Client: What surface does this antibody Fv cover on BH3024 from Halalkalibacterium halodurans?

Target: MQPFRVTLVEDEPSHATLIQYHLNQLGAEVTVHPSGSAFFQHRSQLSTCDLLIVSDQLVDLSIFSLLDIVKEQTKQPSVLILTTGRHELIESSEHNLSYLQKPFAISELRAAIDYHKPSMGVTMNV

Starting design: VH: QVQLVQSGAEVKKPGSSVKVSCKASGYNIADDTIHWVRQAPGQGLEWIGYIDNIIDKSEYNQKFKDKATITADESTNTAYMELSSLRSEDTAVYYCARQHLGLKYWGQGTLVTVSS VL: DIQMTQSPSTLSASVGDRVTITCSASSSIILLHWYQQKPGKAPKLLIYTNEILASGVPARFSGSGSGTEFTLTISSLQPDDFATYYCHQSFTYSATFGQGTKVEVK

This is the structural model for those sequences.
Amino acid sequence: MQPFRVTLVEDEPSHATLIQYHLNQLGAEVTVHPSGSAFFQHRSQLSTCDLLIVSDQLVDLSIFSLLDIVKEQTKQPSVLILTTGRHELIESSEHNLSYLQKPFAISELRAAIDYHKPSMGVTMNV
Amino acid sequence: QVQLVQSGAEVKKPGSSVKVSCKASGYNIADDTIHWVRQAPGQGLEWIGYIDNIIDKSEYNQKFKDKATITADESTNTAYMELSSLRSEDTAVYYCARQHLGLKYWGQGTLVTVSS
Amino acid sequence: DIQMTQSPSTLSASVGDRVTITCSASSSIILLHWYQQKPGKAPKLLIYTNEILASGVPARFSGSGSGTEFTLTISSLQPDDFATYYCHQSFTYSATFGQGTKVEVK
């Protein structure tokens, strides 16, 4: 039995708190980085990460540079991008990407997380 | 393999415009960011801007915001940069480059010469 | 925008010399890349993410630094290494290059 490990990179504190709260209720093990710099310093931890949730509005790290950091890892998580832009759902063949537009309902957040869970999911912590 | 092939050299008069193409092969331009960079004769590299089809976003160096327009056509796998109101100081080699662990893949460059 | 200043602008060196090029940022940055350019050719990526060698780049090249100060080192200069070198930051949605450092024959 493996925990569902999530890394959250979000520099808006109220958004980070809300998302962490709901991830914890879903039984995820959550690591939170309040900045792109903190994420970069701990990037080796991605080797044990199942889902990376990131804001595309970080003031200190562009999203395209962040995605390059993910590509550097030998084992890459799925990625959920929290965006203020309008997007159609797009998945890259190089890594599993999805988008969630801010502001979002809690049900949308949970659905986005469920999309990335392995087929077994985080069933032990319902 | 991944290759970026740019359109040929252009000679233009001041006040005109030019559109440089950058055709990608070996990958889909919708998957990554393409940057445009120029180099005036004997000068250094100067970033113009990028287009990123993953997040549907483009940004420009403030110097080029009213000069350059960067677009992409996913159906032909080609990026474009249009320069307007050309002046002699716009004479340079213009490069496209794909971001994939830094700017790893570069086009061959397109010389744009602006003279009367 | 973040200004990138390279030092020196020109460097005269002999084969076998240890060459050090610095790149200073006007404010703290996270990511820096190094490029080599020879006349008439497109730039070539040498080092990405501060210190990682690009594929096919010889081990005599190394990158280091953090914050506002970054260094490219060539441990023992070879004839193929006479070129111009650029640092490049893509820290935010804006990107900038250093002005370049030309390494030339002494």
């Amino acid at each position: 039995m493996q925990p569902f490990r999530v890394t959250l990179v979000e520099d808006e504190p109220s958004h980070a708190t809300l998302i962490q709260y709901h991830l914890n209720q879903l039984g995820a093990e959550v690591t939170v980085h309040p900045s792109g710099s903190a994420f970069f310093q701990h990037r080796s931890q991605l080797s044990t990460c199942d889902l990376l949730i990131v804001s595309d509005q970080l003031v200190d790290l562009s999203i395209f540079s962040l995605l390059d950091i993910v590509k550097e890892q030998t084992k890459q998580p799925s990625v959920l991008i929290l965006t203020t832009g309008r997007h159609e759902l797009i998945e890259s063949s190089e890594h599993n990407l999805s988008y969630l537009q801010k502001p979002f309902a809690i049900s949308e957040l949970r659905a986005a997380i469920d999309y990335h869970k392995p087929s077994m999911g985080v069933t032990m912590n319902v | 393999q991944v290759q970026l092939v740019q359109s040929g050299a252009e000679v233009k008069k001041p006040g005109s415009s030019v559109k440089v193409s950058c055709k990608a092969s070996g990958y889909n331009i919708a998957d990554d960011t393409i940057h445009w960079v120029r180099q005036a004769p004997g000068q250094g590299l100067e970033w113009i801007g990028y287009i990123d089809n993953i997040i549907d976003k483009s940004e420009y160096n403030q110097k080029f915001k009213d000069k350059a327009t960067i677009t992409a056509d996913e159906s032909t796998n080609t990026a474009y940069m249009e320069l307007s109101s050309l002046r002699s100081e716009d004479t340079a080699v213009y490069y496209c480059a794909r971001q994939h662990l830094g700017l790893k893949y570069w086009g061959q460059g397109t010389l744009v010469t602006v003279s009367s | 925008d973040i200004q990138m200043t390279q030092s020196p602008s020109t460097l005269s060196a002999s084969v076998g010399d240890r060459v050090t090029i610095t790149c200073s940022a006007s404010s703290s940055i996270i990511l820096l890349h190094w490029y080599q350019q020879k006349p008439g050719k497109a730039p070539k990526l040498l080092i990405y993410t501060n210190e990682i060698l690009a594929s096919g780049v010889p081990a005599r090249f190394s990158g280091s630094g953090s914050g506002t100060e970054f260094t490219l080192t060539i441990s023992s200069l070879q004839p193929d290494d006479f070129a111009t070198y650029y640092c490049h930051q893509s820290f935010t949605y804006s990107a900038t290059f250093g002005q370049g450092t030309k390494v030339e024959v002494k």

Consultant: Mainly two helices and neighbouring loops. The heavy chain meets target F64, D68 and K71, while the light chain covers F40, D60, L61 and E72. Numbering is sequential along each chain. All structures and outcomes here are computed predictions, untested by experiment.

Client: What are heavy D52V and R98D likely to do to binding?

Consultant: They're predicted to diminish it. D52 only grazes target F64, but R98 forms a salt bridge with E94, which aspartate could repel. The mutant has no reliable pose, so that explanation is tentative.

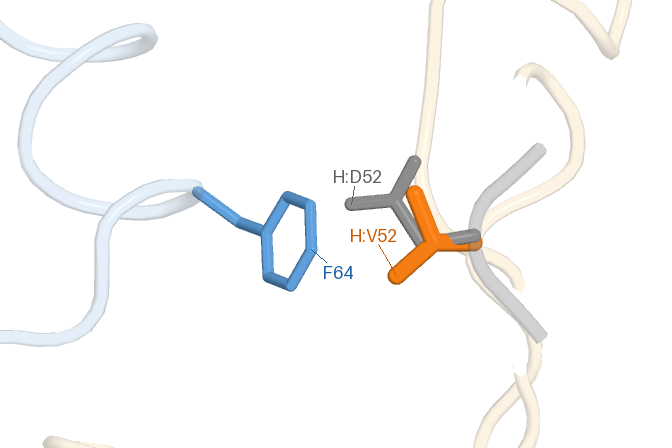
Heavy D52V near target F64, with the old side chain gray, the new orange and target residues blue. Throughout, dashed lines are the polar contacts of just the one model drawn; some don't hold up in repeat predictions, and the text doesn't count them.

Client: I only have budget for improvements. Does heavy Q99N with light F91T qualify?

Consultant: It qualifies; predicted binding goes up. The shorter N99 gives up packing on target F64 and a hydrogen bond to D68. T91 packs against L61 instead of D60, keeping the backbone hydrogen bond with S62. Heavy H100 gains contacts with D68 and E72, perhaps compensating. This becomes the parent sequence.

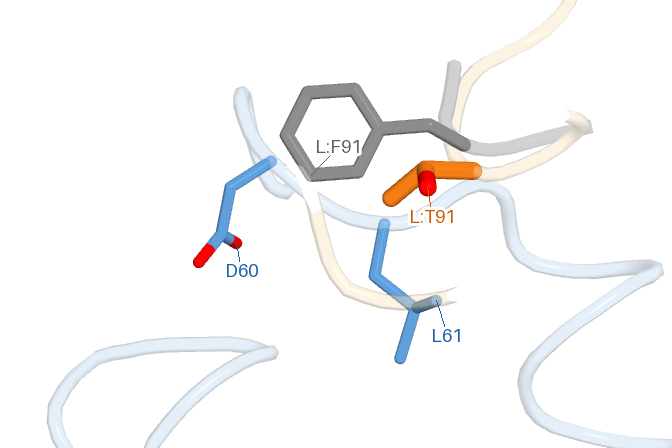
Light F91T beside target D60 and L61.

Client: Are light I30V and N50H neutral for binding?

Consultant: No, they're predicted to be very detrimental. I30, in CDR-L1, spans target G36, S37, F40, D60 and L61; the smaller valine misses L61. H50 loses a marginal F40 contact, and light S90 and T91 lose backbone hydrogen bonds.

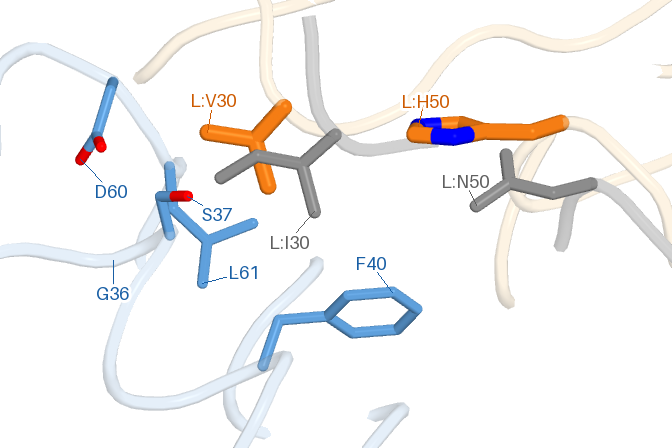
Light I30V and N50H with target G36, S37, F40, D60 and L61.

Client: Do heavy H100Y and light L31D weaken binding?

Consultant: Yes, greatly, in the prediction, and the pose changes. H100 hydrogen-bonds to target D68 and E72, whereas tyrosine lies against L61 and S65. D31 swaps leucine's packing on F40 for a probably unfavorable negative charge near D60.

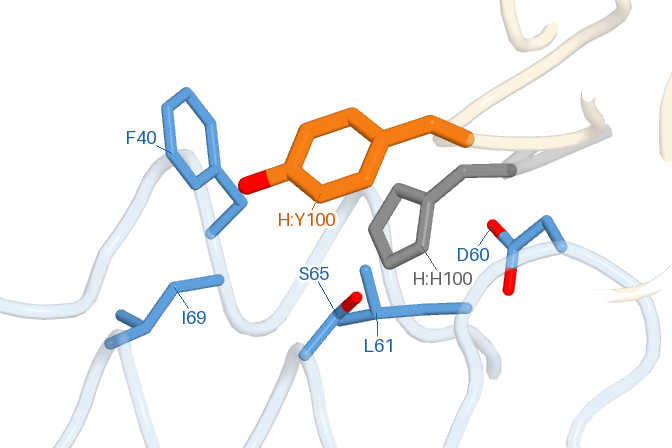
Heavy H100Y, with the old binder overlaid on the new pose, near target F40, D60, L61, S65 and I69.

Client: Would I regret ordering heavy L101R with light N50T?

Consultant: Probably; modelled binding gets worse. L101, in CDR-H3, packs against target D68, I69 and E72. Arginine reaches K71's backbone but keeps only the E72 packing, and neighbouring H100 loses contacts. T50 no longer brushes F40.

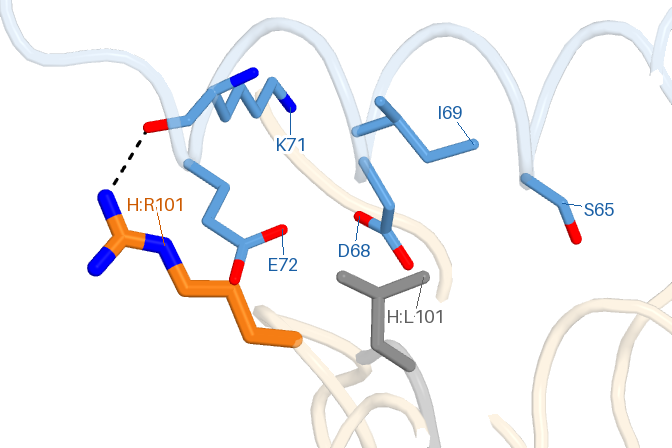
Heavy L101R beside target S65, D68, I69, K71 and E72.

Client: How are heavy A30M and light I30M likely to affect binding?

Consultant: They're expected to diminish it sharply. Heavy position 30 makes no lasting contact either way. Light M30 keeps most of isoleucine's contacts but loses target D60, and heavy L101 leaves I69. Branched isoleucine may fit better, though these small changes hardly explain the drop.

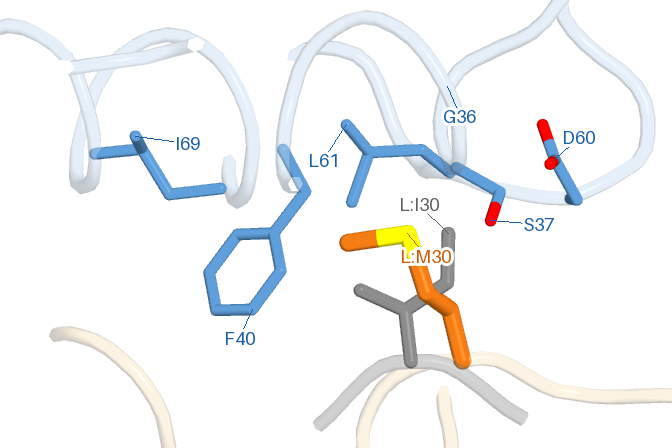
Light I30M with target G36, S37, F40, D60, L61 and I69.

Client: Does heavy I54L with L101I earn a place in my budget?

Consultant: It doesn't; predicted binding falls steeply. In the parent sequence, I54 touches target I90 and L101 lies along the D68 helix. Both replacements just move a side-chain branch, so shape may matter, but no dependable pose emerges to show how.

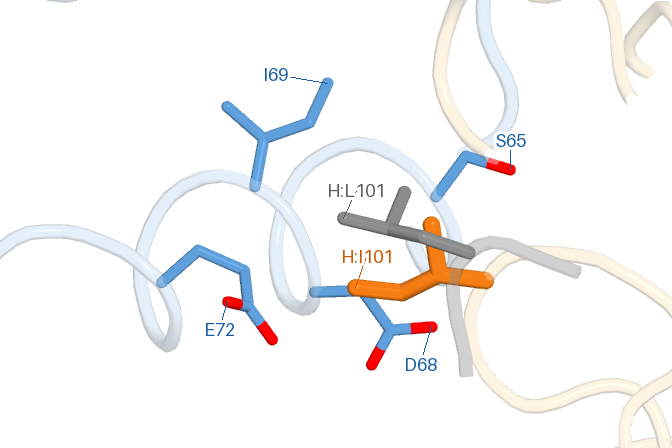
Heavy L101I near target S65, D68, I69 and E72.

Client: Is heavy N99P with light T91F a neutral change?

Consultant: No, it's computed to be highly detrimental. N99 only skims target D68, while T91 contacts L61 and S62. Phenylalanine is the starting residue, so I suspect proline distorts CDR-H3, but the mutant's pose is too uncertain to tell.

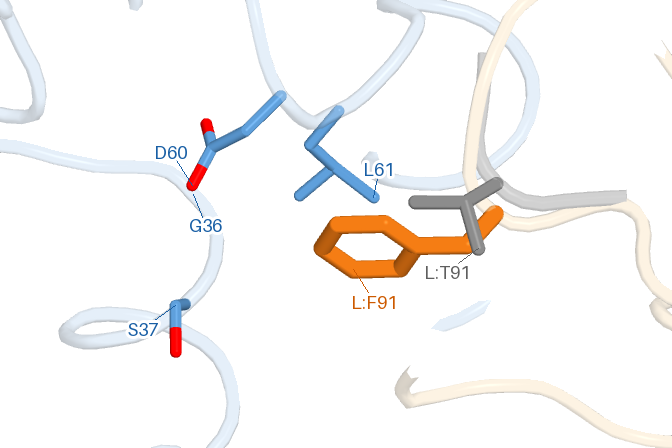
Light T91F near target G36, S37, D60 and L61.

Client: Do heavy T33A and K57R weaken binding?

Consultant: No, they're predicted to strengthen it. The pose shifts, and A33 packs against target F64, where threonine had no stable contact. R57 moves from lysine's place at the edge of F64 to graze D56 and Q57. Heavy H35 gains F64 packing and G102 a backbone hydrogen bond to D68. The smaller alanine may allow closer seating. Both join the parent sequence.

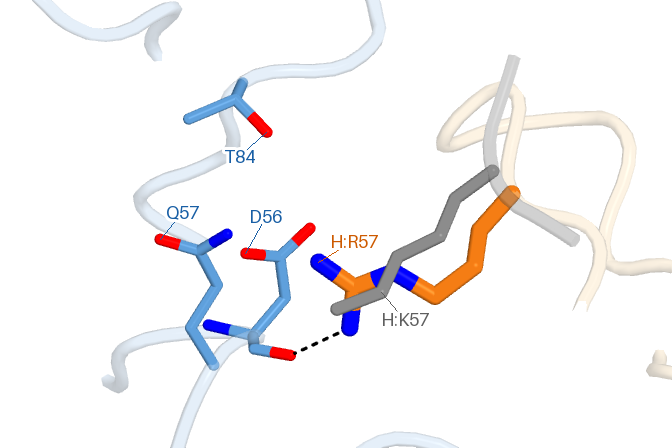
Heavy K57R, with the old binder overlaid on the new pose, near target D56, Q57 and T84.

Client: Is heavy R98G with light T91A an order I'd regret?

Consultant: Probably; expected binding gets worse. Glycine removes a faint contact with target E94, though A91 hydrogen-bonds to S62, which threonine now only brushes. Heavy H35 and G102 lose their F64 and D68 contacts, perhaps because glycine loosens CDR-H3.

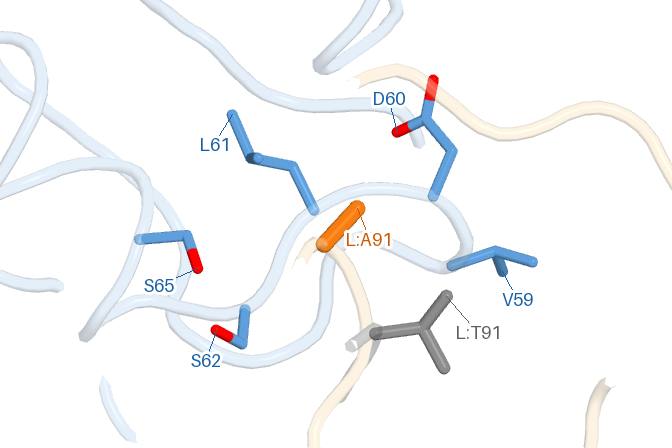
Light T91A beside target V59, D60, L61, S62 and S65.

Client: What should heavy D56Y and N99D do to binding?

Consultant: They're predicted to reduce it greatly. Heavy Y56 adds packing on target E88 where aspartate had none. However, N99 in this parent sequence packs on F64 and hydrogen-bonds to D68. Aspartate keeps the packing but trades that bond for probable charge repulsion.

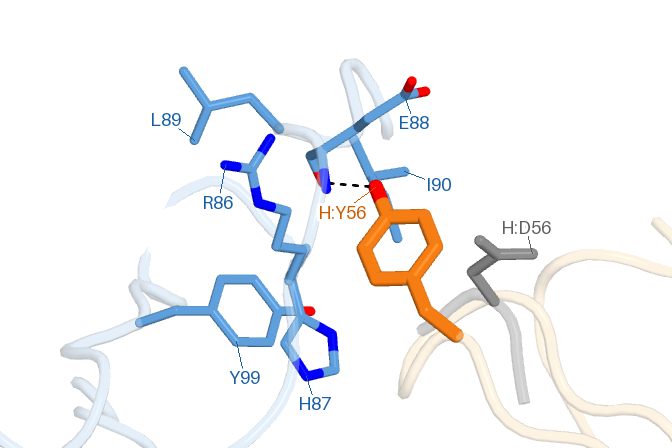
Heavy D56Y, with the old binder overlaid on the new pose, near target R86, H87, E88, L89, I90 and Y99.

Client: Does heavy N99S with L101F qualify as an improvement?

Consultant: It doesn't; modelled binding goes down. Serine hardly reaches target F64 and drops the D68 hydrogen bond. The bulkier F101 packs on K71 and E72, but it and G102 lose their backbone bonds to D68, apparently loosening the hold on that helix.

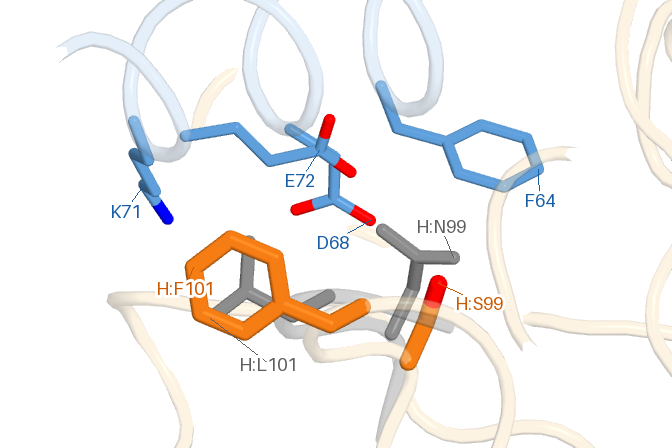
Heavy L101F and N99S with target F64, D68, K71 and E72.

Client: Are heavy N53L and light T92R neutral?

Consultant: No, they're predicted to be beneficial. L53 gives up a backbone hydrogen bond to target R86 and just brushes I90. T92 bonds to the backbone of L58 and L61; the longer arginine bonds to Q57's side chain and backbone and packs along Q57 and L58. Light Y93 gains V59. Fuller loop coverage may explain the gain, and both enter the parent sequence.

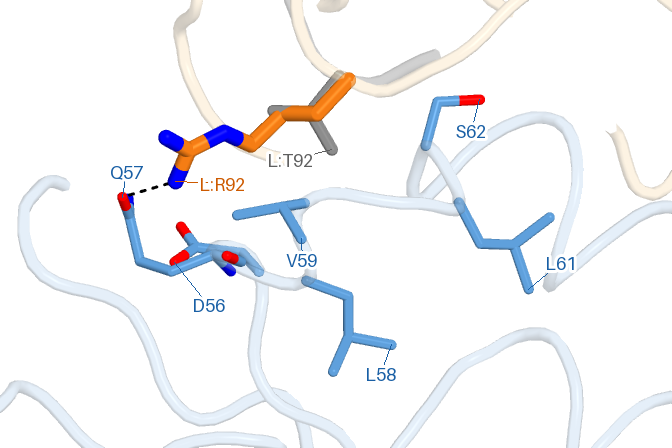
Light T92R beside target D56, Q57, L58, V59, L61 and S62.

Client: Does heavy R57K with light R92T weaken binding?

Consultant: Yes, according to the prediction. R57 now forms a salt bridge and a backbone hydrogen bond with target D56; lysine holds neither despite its charge. T92 packs on D60 but abandons Q57 and L58. Arginine's reach and multiple hydrogen-bond donors seem useful, though the two losses can't be separated.

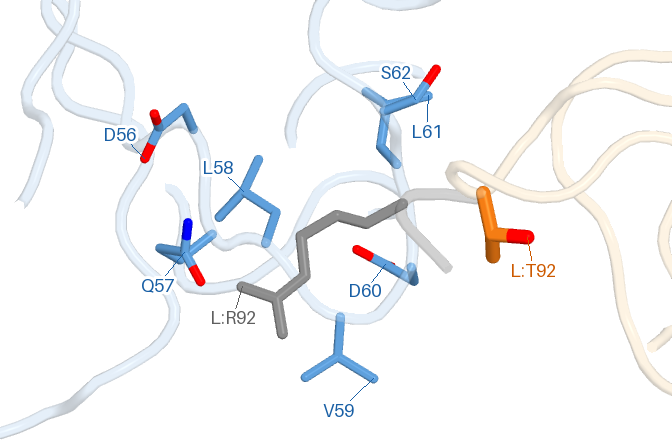
Light R92T beside the target loop from D56 to S62.

Client: Would I regret heavy N99D with light Y48L?

Consultant: Probably; computed binding gets much worse. D99 again puts a negative charge where asparagine hydrogen-bonds to target D68. Leucine at framework position 48 loses tyrosine's packing on E72. Both mutants carrying N99D fare badly, suggesting repulsion, although neither isolates it.

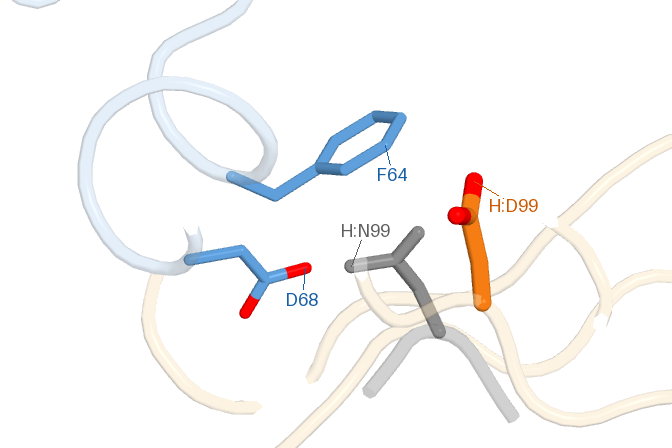
Heavy N99D beside target F64 and D68.

Client: What's the likely effect of light I30S and Y93N?

Consultant: They're predicted to weaken binding considerably. I30 covers the patch around target F40 and L61, and Y93 rests on V59. Neither smaller, polar replacement keeps a lasting contact, and light T49 loses E72, suggesting the light chain needs that nonpolar bulk.

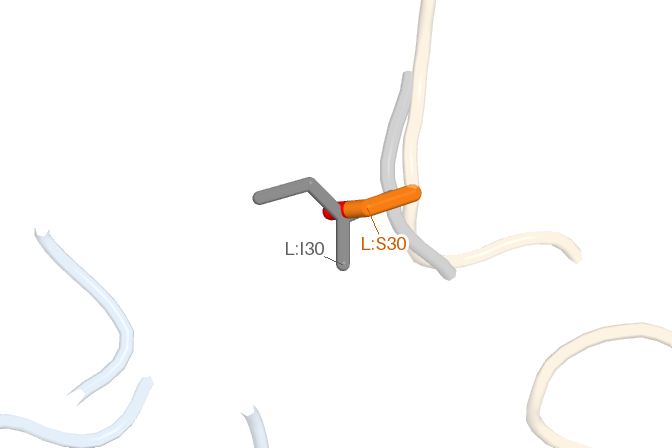
Light I30S, with the old binder overlaid on the new pose and no target residue close enough to draw.

Client: Which design comes out best overall?

Consultant: The one carrying heavy T33A, N53L, K57R and Q99N with light F91T and T92R. It is predicted to bind far better than the start, with a confidently modelled interface.

Final design: VH: QVQLVQSGAEVKKPGSSVKVSCKASGYNIADDAIHWVRQAPGQGLEWIGYIDLIIDRSEYNQKFKDKATITADESTNTAYMELSSLRSEDTAVYYCARNHLGLKYWGQGTLVTVSS VL: DIQMTQSPSTLSASVGDRVTITCSASSSIILLHWYQQKPGKAPKLLIYTNEILASGVPARFSGSGSGTEFTLTISSLQPDDFATYYCHQSTRYSATFGQGTKVEVK

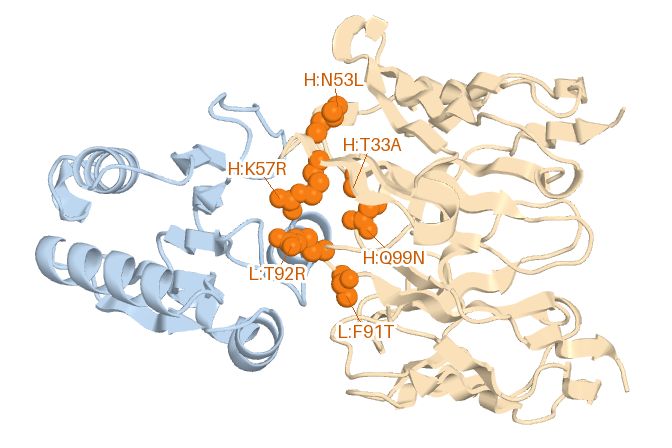
The final complex, with the target pale blue, the binder pale orange and changed side chains as orange spheres.

Client: So what does this target want from a binder?

Consultant: The predictions favor close packing around target F64 by heavy A33, H35 and Y50, and branched nonpolar side chains at light I30 and L31 over F40. At target D68, they favor a neutral hydrogen-bonding residue, heavy N99, plus backbone bonds from L101 and G102. Heavy D32 pairs with K71, and light Y48 and T49 meet E72. Arginines at heavy 57 and light 92 suit the loop bearing D56 and Q57.

They argue against acidic residues facing target D60 or D68, proline or glycine at heavy 99 and 98 respectively, and reshaping light I30 or heavy L101. Every replacement comes paired with another, so these single-position preferences remain inferences.